# Reshaping a nanobody surface against an excisionase-family DNA-binding domain

The target is a DNA-binding domain protein of the excisionase family from Caldicellulosiruptor. The binder is a nanobody, a single antibody domain that meets its target mainly through three loops, CDR1, CDR2 and CDR3. Both chains are numbered sequentially from their first residue.

Target sequence: MEIINLQKQREKIKRATYSIEEVAKLLGVSYKLASKLVHSKGFPKIQIGRRILIPKDLFWEWLKNNPEIKI

Starting nanobody sequence: QVQLVQSGGGLVQAGGSLRLSCAASVRISDLLRTGWYRQAPGKQRELVADINIFRITNYADSGKGRFTISRDNAKNTVYLQMNRLKPEDTAVYYCHAMEPYSPDNHAWGQGTQVTVSS

The predicted pose of the binder on its target:
């Protein structure tokens, strides 16, 4: 795999996913609370090593399907 | 595109109360965070309060203890109850939300003047 192709794939992943910190900012909550949500059962995430990535499309679909969720 | 239509506002004596309303063209449950900003003449627009889909609220210090934000999912409406108003609260108030799926895009209400006379 060429270095340029790998960099393009990493940029695609960055555009397609949120980090936990980005979810926290979107929700207007602490990182701790956002992390609790992201680690909860049924929350859409991808774990790559120690990194957790949240697919943007799945995150917004999850919100639509969970309109009255309580924390 | 999300449309936000505001109502409420007007002229009130110091110590009085107003309730601002903001109706959304989409389900409020599709909006991660909704809230209110204000802008006084010659000042930058500043956050007053916001509320997220879990009903977790944030308040700016200037209105803390006097202002209450709430949302009604059935009516697709967010409210700002403003009590014990001061002349310093005089500003144009704007409802705000991030666009679903594109949160870097912001939706704003049309603005409503709140004037607090001494």
């Amino acid at each position: 795999m060429e270095i340029i192709n790998l960099q393009k794939q990493r940029e695609k992943i960055k555009r397609a996913t949120y980090s936990i910190e980005e979810v926290a900012k979107l929700l207007g909550v602490s990182y701790k609370l956002a992390s609790k949500l992201v680690h909860s059962k049924g929350f859409p995430k991808i774990q790559i090593g120690r990194r957790i990535l949240i697919p943007k499309d799945l995150f917004w679909e999850w919100l639509k399907n969970n309109p009255e969720i309580k924390i | 595109q999300v449309q936000l239509v505001q109502s409420g506002g007007g002229l009130v004596q110091a110590g009085g109360s107003l309730r601002l309303s903001c109706a959304a063209s989409v389900r409020i449950s599709d909006l991660l965070r909704t809230g209110w900003y204000r802008q006084a003449p010659g000042k930058q627009r500043e956050l007053v309060a916001d509320i997220n889909i879990f009903r977790i609220t944030n308040y700016a210090d200037s209105g803390k203890g006097r202002f209450t934000i709430s949302r009604d999912n059935a009516k697709n409406t967010v409210y700002l109850q403003m009590n014990r108003l001061k002349p310093e609260d005089t500003a144009v108030y704007y409802c705000h939300a991030m666009e679903p799926y594109s949160p870097d895009n912001h939706a704003w209400g049309q603005g409503t003047q709140v004037t607090v006379s001494s």

Every structure and every binding outcome described here is computed, and none has been tested at the bench.

## The site and the starting interface

The nanobody sits over a greasy patch on the target's helices, built from Leu26, Leu27, Trp60 and Leu63, and extends to a loop running from Asn66 to Ile71. In CDR1, the binder's Leu32 packs into the helical patch, while the Arg33 side chain hydrogen-bonds to the backbone of target Lys25 and Leu26. In CDR2, Asn52 and Asn58 hydrogen-bond to the backbone of target Leu27 and Gly28, Phe54 and Ile56 pack against hydrophobic residues, and Arg55 forms a salt bridge with target Glu68. In CDR3, Pro100, Tyr101 and Pro103 gather around target Trp60. This starting design is the first baseline.

## Histidine for Ser29, aspartate for Asn58, leucine for Pro100

This variant changes all three loops. In the baseline, Ser29 only grazes target Pro67, Asn58 hydrogen-bonds to the backbone of target Gly28, and Pro100 packs on target Trp60. The variant is predicted to bind far worse, so the baseline stands. The model finds no dependable placement for it, and its new contacts can't be read. Aspartate brings a negative charge where a neutral side chain had a polar contact, which may contribute, but the three replacements can't be separated.

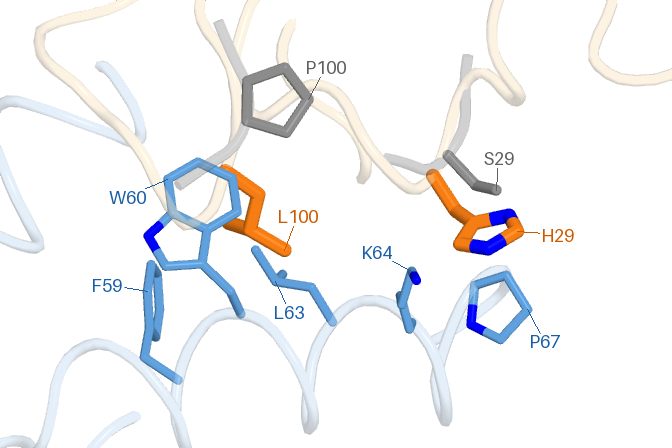
Histidine for Ser29 and leucine for Pro100, laid onto the earlier design's pose, near target Phe59, Trp60, Leu63, Lys64 and Pro67 (old side chains gray, new ones orange, target residues blue). Only one of the repeated predictions is pictured each time, with dashes for its possible hydrogen bonds; the discussion ignores those that don't recur across predictions.

## Tyrosine for Arg33, threonine for Asn52

Both positions hold the target's backbone: Arg33 at Lys25 and Leu26, with packing on Gly28, and Asn52 at Leu27. With both replaced, the variant is inferior by the score, and by a wide margin; the baseline is unchanged. No trustworthy pose emerges. A plausible reason is that neither new side chain matches the reach and polarity of the old one, though the pair can't be untangled.

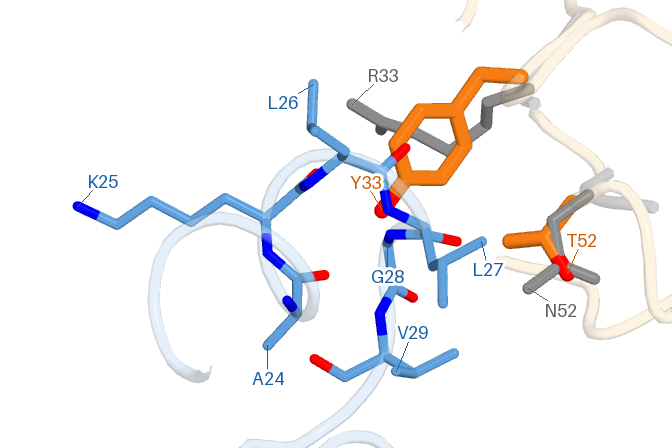
Tyrosine for Arg33 and threonine for Asn52, laid onto the earlier design's pose, near target Ala24, Lys25, Leu26, Leu27, Gly28 and Val29.

## Tyrosine for Leu32, leucine for Arg33

Leu32 is buried among target Leu26, Leu27, Phe59, Trp60 and Leu63, and its neighbor Arg33 makes the backbone hydrogen bonds just described. The calculation strongly disfavors this variant, and neither replacement is kept. Its binding pose is too uncertain to interpret. Leucine has no polar group with which to replace arginine's hydrogen bonds, which may explain part of the loss; the share due to tyrosine is unknown.

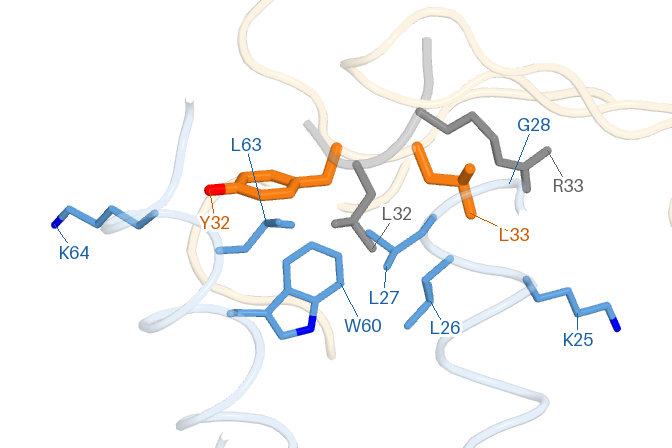
Tyrosine for Leu32 and leucine for Arg33, near target Lys25, Leu26, Leu27, Gly28, Trp60, Leu63 and Lys64.

## Asparagine for Arg27

Arg27, in CDR1, lies at the margin, brushing target Lys64. Exchanging it for asparagine leaves predicted binding essentially level, and the baseline keeps its arginine. The asparagine has no lasting contact of its own, while Phe54 now also packs on target Trp62. Since Arg27 contributes little contact to begin with, there is probably little to lose.

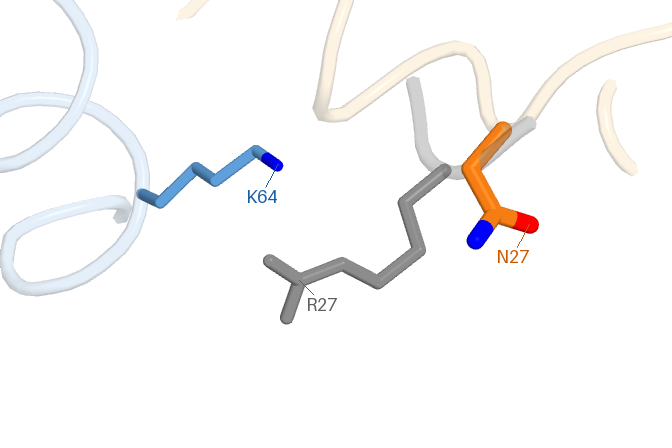
Asparagine for Arg27, near target Lys64.

## Methionine for Pro100

In CDR3, Pro100 packs on target Trp60 alone. With methionine there, the variant is expected to be a stronger binder, and it becomes the new baseline. Methionine packs on Trp60, Leu63 and Lys64, and Phe54 gains packing on Leu63. There are costs: Leu32 gives up Phe59 and Leu63, and Arg33 loses its hydrogen bond to the backbone of Leu26. The likely benefit is a longer, flexible, hydrophobic side chain that covers more of the patch.

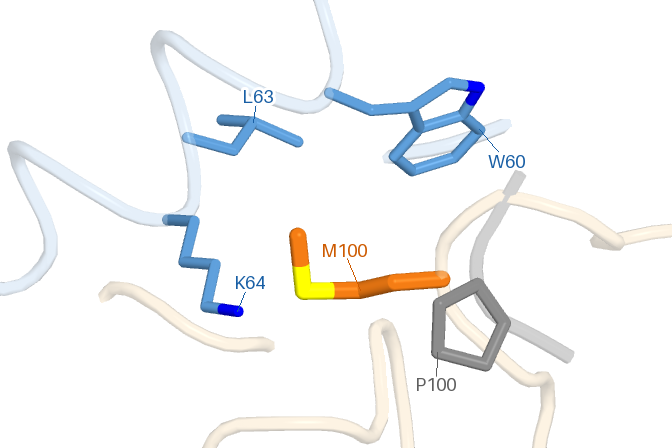
Methionine for Pro100, near target Trp60, Leu63 and Lys64.

## Proline for Arg33, arginine for Asn58, phenylalanine for Tyr101

In the new baseline, Arg33 hydrogen-bonds to the backbone of target Lys25 and packs on Leu27 and Gly28. Asn58 holds the backbone of Gly28, and Tyr101 packs on Trp60. Replacing all three gives a variant predicted to bind far worse, and the baseline remains. No reliable interface is modeled. Proline can't supply arginine's side-chain hydrogen bond, a reasonable suspect among three simultaneous changes.

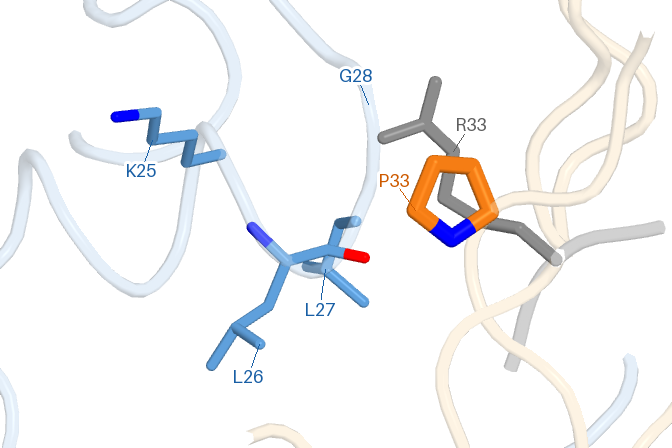
Proline for Arg33, near target Lys25, Leu26, Leu27 and Gly28.

## Threonine for Asn52, glycine for Tyr101

Here Asn52 supplies the hydrogen bond to the backbone of target Leu27, and Tyr101 packs on target Trp60. The variant is expected to be a much weaker binder, and is set aside. This time the contacts are legible: threonine and glycine make only slight contact with Leu27 and Trp60. Arg33 also loses its packing on Leu27 and Gly28, and Ile56 its packing on Val29, although Arg55 gains a salt bridge with Glu68. Glycine has no side chain to cover a tryptophan, and threonine is shorter than asparagine; both losses may matter.

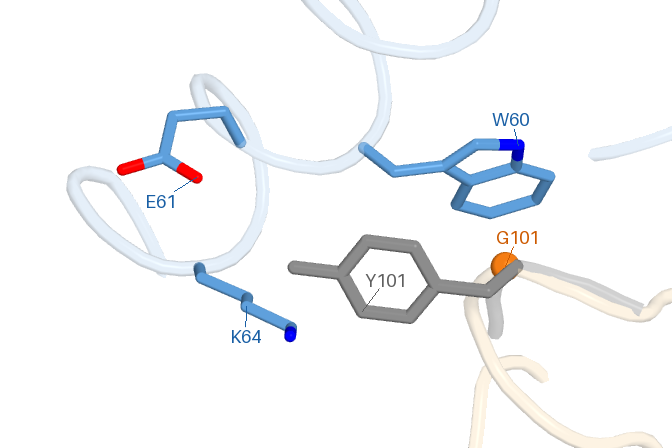
Glycine for Tyr101, near target Trp60, Glu61 and Lys64.

## Aspartate for Asn58

Now Asn58, whose side chain hydrogen-bonds to the backbone of target Gly28, is changed by itself. The aspartate variant is inferior by the score, a clear drop though not among the largest, and asparagine stays. Aspartate keeps no stable contact with the target. The two side chains are nearly the same size, so the change from neutral amide to negative charge is the likely cause.

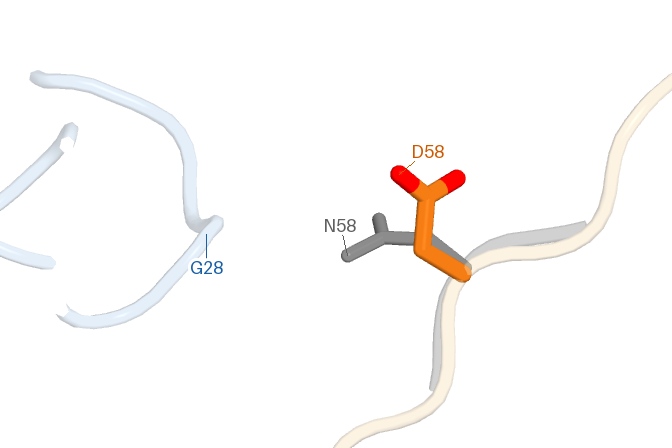
Aspartate for Asn58, near target Gly28.

## Valine for Asn52

Asn52 is also tested alone, with valine taking over from the side chain that hydrogen-bonds to the backbone of target Leu27. The calculation disfavors the variant heavily, so the baseline is retained. The model no longer settles on a convincing pose. Valine is purely hydrophobic and can't make the lost hydrogen bond, which probably weighs here.

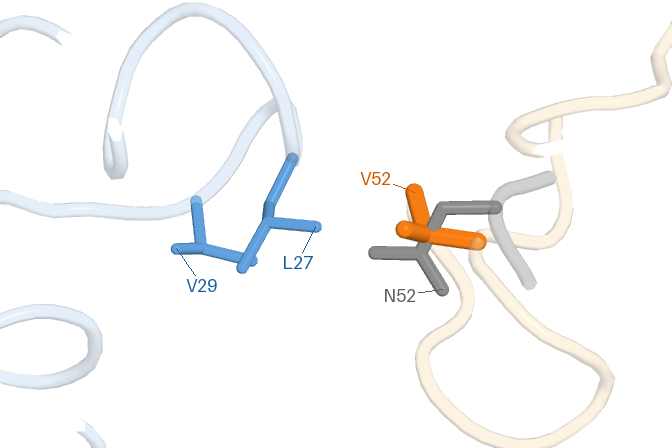
Valine for Asn52, near target Leu27 and Val29.

## Lysine for Arg27, methionine for Arg33

In the current baseline Arg27 has no steady contact, whereas Arg33 bonds to the backbone of target Lys25 and packs on Leu27 and Gly28. Together, these replacements yield a variant predicted to bind far worse; both arginines remain. Its pose can't be trusted. Methionine is long but lacks arginine's charge and hydrogen-bonding ability, so position 33 is the likelier source of trouble, though lysine at 27 is not tested separately.

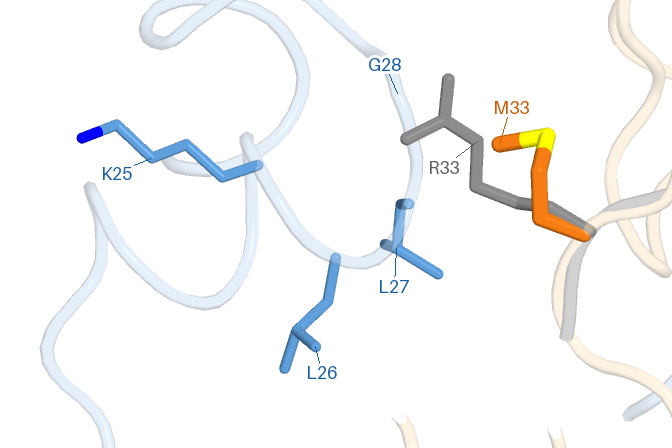
Methionine for Arg33, laid onto the earlier design's pose, near target Lys25, Leu26, Leu27 and Gly28.

## Methionine for Ile53, glutamate for His106

Ile53, in CDR2, just reaches target Leu63 and Pro67, and His106, in CDR3, has no steady contact. The variant with both replacements is favored by the calculation and becomes the baseline. Met53 packs firmly on Leu63, and Tyr101 gains packing on Glu61; Glu106 stays clear of the target. Methionine's greater length may help it reach Leu63, but the effect of glutamate is not isolated.

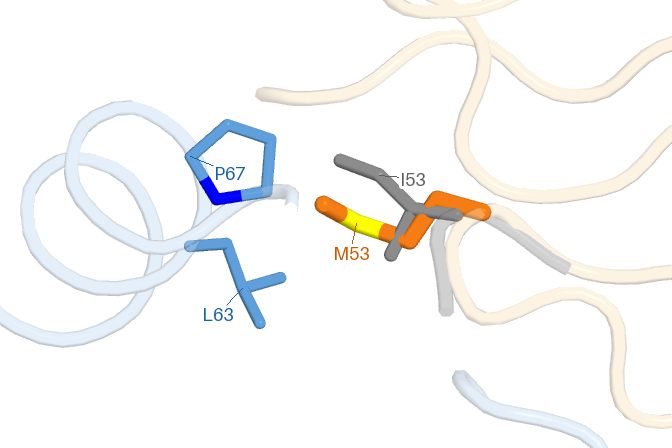
Methionine for Ile53, near target Leu63 and Pro67.

## Tyrosine for Phe54, arginine for Glu99, aspartate for Ser102

Phe54 packs on target Leu27, Leu63, Ile69 and Ile71, while Glu99 and Ser102 in CDR3 have no steady contact. Carrying all three replacements, the variant is superior by the score and is adopted as the baseline. Tyr54 gives up Leu27 but keeps the other three, adds Pro67, and hydrogen-bonds to the backbone of Asn66. An aromatic ring with a polar hydroxyl plausibly suits this mixed surface. Arg99 and Asp102 still make no steady contact, and their contribution is unresolved.

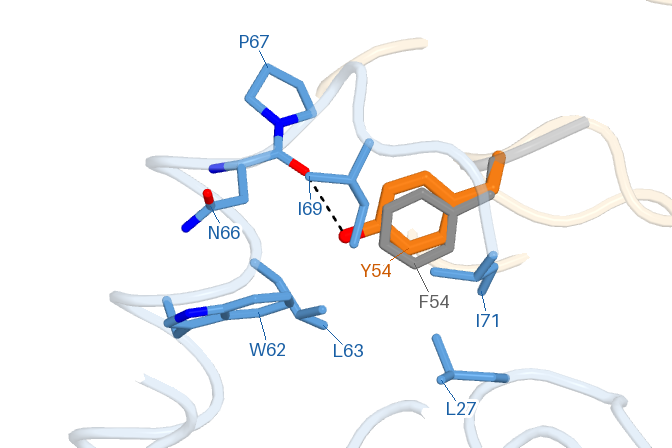
Tyrosine for Phe54, near target Leu27, Trp62, Leu63, Asn66, Pro67, Ile69 and Ile71.

## Aspartate for Tyr54, phenylalanine for Tyr101

Tyr54 now has the contacts just described, and Tyr101 packs on target Trp60 and Glu61 with a hydrogen bond to Glu61. The double variant is expected to be a much weaker binder, and both tyrosines stay. No firm pose remains to examine. A small, charged aspartate can't stand in for an aromatic ring on a hydrophobic surface, the likelier problem of the two.

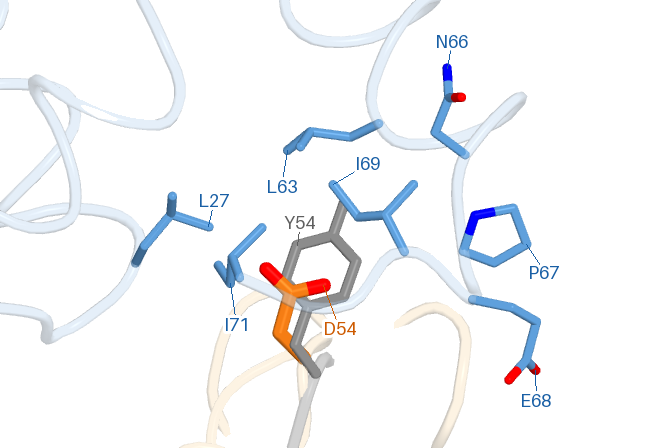
Aspartate for Tyr54, laid onto the earlier design's pose, near target Leu27, Leu63, Asn66, Pro67, Glu68, Ile69 and Ile71.

## Lysine for Arg33, lysine for Asn58

Arg33 hydrogen-bonds to the backbone of target Lys25 and packs on Leu27 and Gly28; Asn58 holds Gly28's backbone. With lysine at both, the variant is predicted to bind far worse and goes no further. Lys33 does hydrogen-bond to the backbone of Lys25 and Leu26, but the packing is gone, and Lys58 merely skims Gly28. Positive charge and hydrogen bonding at 33 therefore don't seem sufficient, at least alongside the change at 58.

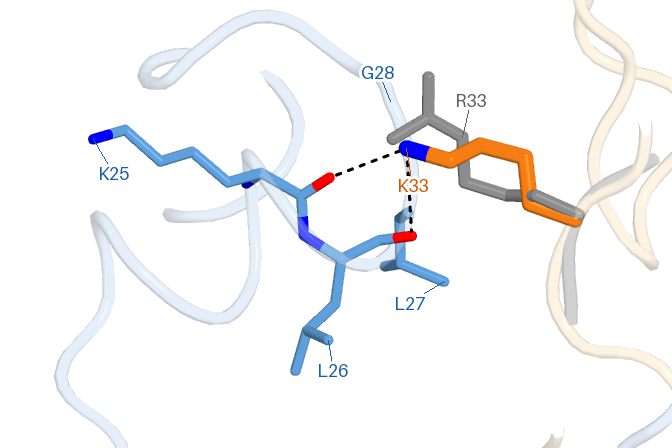
Lysine for Arg33, near target Lys25, Leu26, Leu27 and Gly28.

## Phenylalanine for Met53, arginine for Tyr54, tryptophan for Ile56

These replacements rebuild much of CDR2, where Met53 packs on target Leu63, Tyr54 spans Leu63 to Ile71, and Ile56 packs on Val29 and Ile71. The result is strongly disfavored by the calculation, and the baseline holds. The modeled pose is not dependable. Added bulk at 53 and 56 and a charge at 54 could each disturb a fitted hydrophobic surface, but nothing here tells them apart.

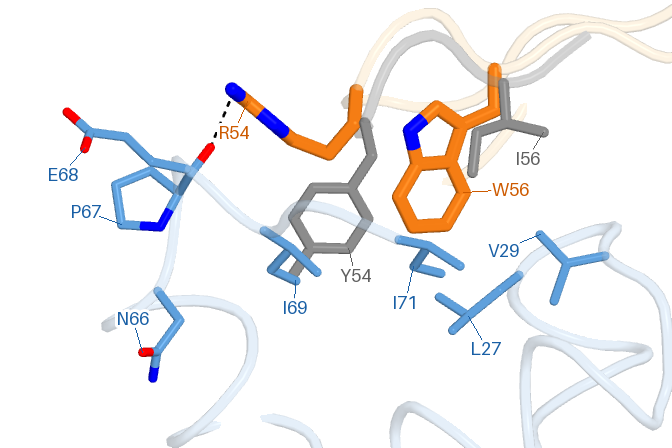
Arginine for Tyr54 and tryptophan for Ile56, near target Leu27, Val29, Asn66, Pro67, Glu68, Ile69 and Ile71.

## Valine for Tyr54

This variant changes only Tyr54, which packs on target Leu63, Pro67, Ile69 and Ile71 and hydrogen-bonds to the backbone of Asn66. By the score it is far inferior, and tyrosine is kept. Val54 packs on Pro67 alone. Met100 gains Lys64, but Asn58 loses its hydrogen bond to Gly28's backbone. Valine is hydrophobic yet small, with neither ring nor hydroxyl, so it probably leaves much of the surface uncovered.

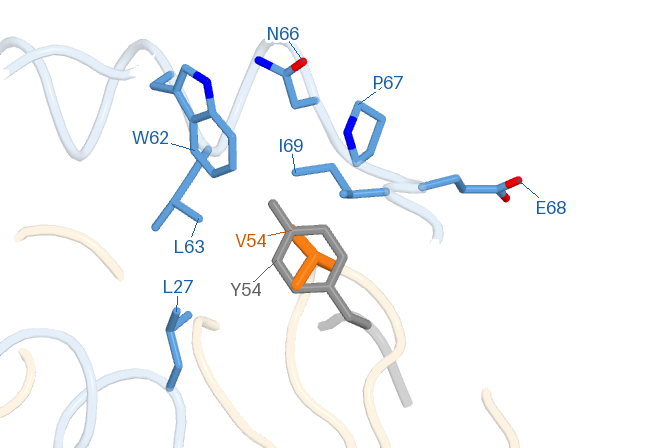
Valine for Tyr54, near target Leu27, Trp62, Leu63, Asn66, Pro67, Glu68 and Ile69.

## Phenylalanine for Tyr101

Tyr101 packs on target Trp60 and Glu61 and hydrogen-bonds to Glu61. Phenylalanine, which removes only the hydroxyl, makes no real difference to predicted binding, and the baseline keeps tyrosine. Phe101 still packs on Trp60 and Glu61 and adds Lys64. The retained ring seems to matter more than the hydrogen bond.

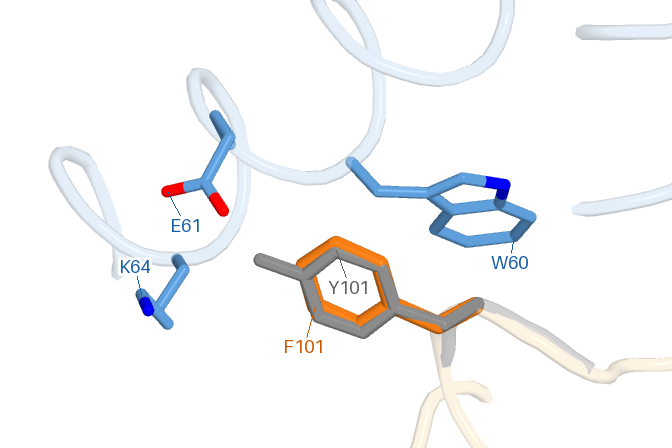
Phenylalanine for Tyr101, near target Trp60, Glu61 and Lys64.

## The overall best design

The last baseline is the overall best. It carries Met53, Tyr54, Arg99, Met100, Asp102 and Glu106, is predicted to bind far better than the starting design, and has a confidently modeled interface.

Final nanobody sequence: QVQLVQSGGGLVQAGGSLRLSCAASVRISDLLRTGWYRQAPGKQRELVADINMYRITNYADSGKGRFTISRDNAKNTVYLQMNRLKPEDTAVYYCHAMRMYDPDNEAWGQGTQVTVSS

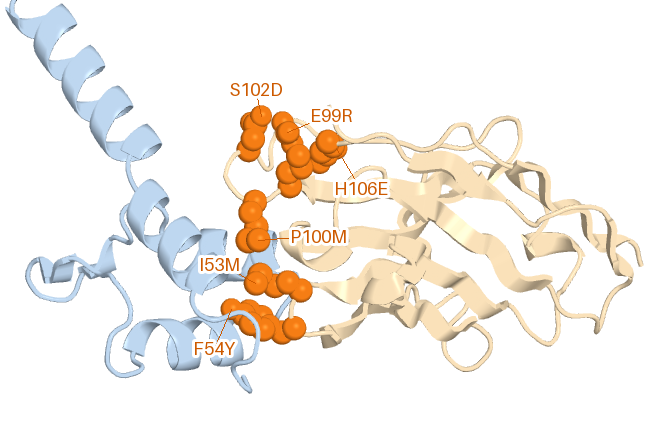
The whole final complex, with the target pale blue, the binder pale orange, and the side chains that differ from the start shown as orange spheres.

## What this target wants from a binder

The predictions favor a binder that covers the target's hydrophobic surface while holding its exposed backbone. For the backbone, they favor asparagine at 52 and 58. Valine at 52 and aspartate at 58 are each unfavorable alone, and every other replacement tried there falls in a losing combination. Arginine at 33 also looks valuable: tyrosine, leucine, proline, methionine and lysine all appear in much weaker predicted binders, though always with another change.

For the hydrophobic surface, the predictions favor methionine at 100, supported by a single replacement, and tolerate methionine at 53, where the benefit is shared with a second change. Position 54 calls for a large aromatic side chain. Tyrosine arrives in a favorable combination, and valine in its place is costly. Position 101 needs a ring, with tyrosine and phenylalanine about equal; glycine there appears only in a losing pair.

What to avoid, then, is small or charged side chains at 54, loss of the polar side chains facing the backbone, and wholesale rebuilding of CDR2. Leu32, Ile56 and Pro103 also pack on the target, but the first two are changed only in combinations and the last never, so their individual worth remains open. So does that of Arg99, Asp102 and Glu106, which make no steady contact to explain any benefit.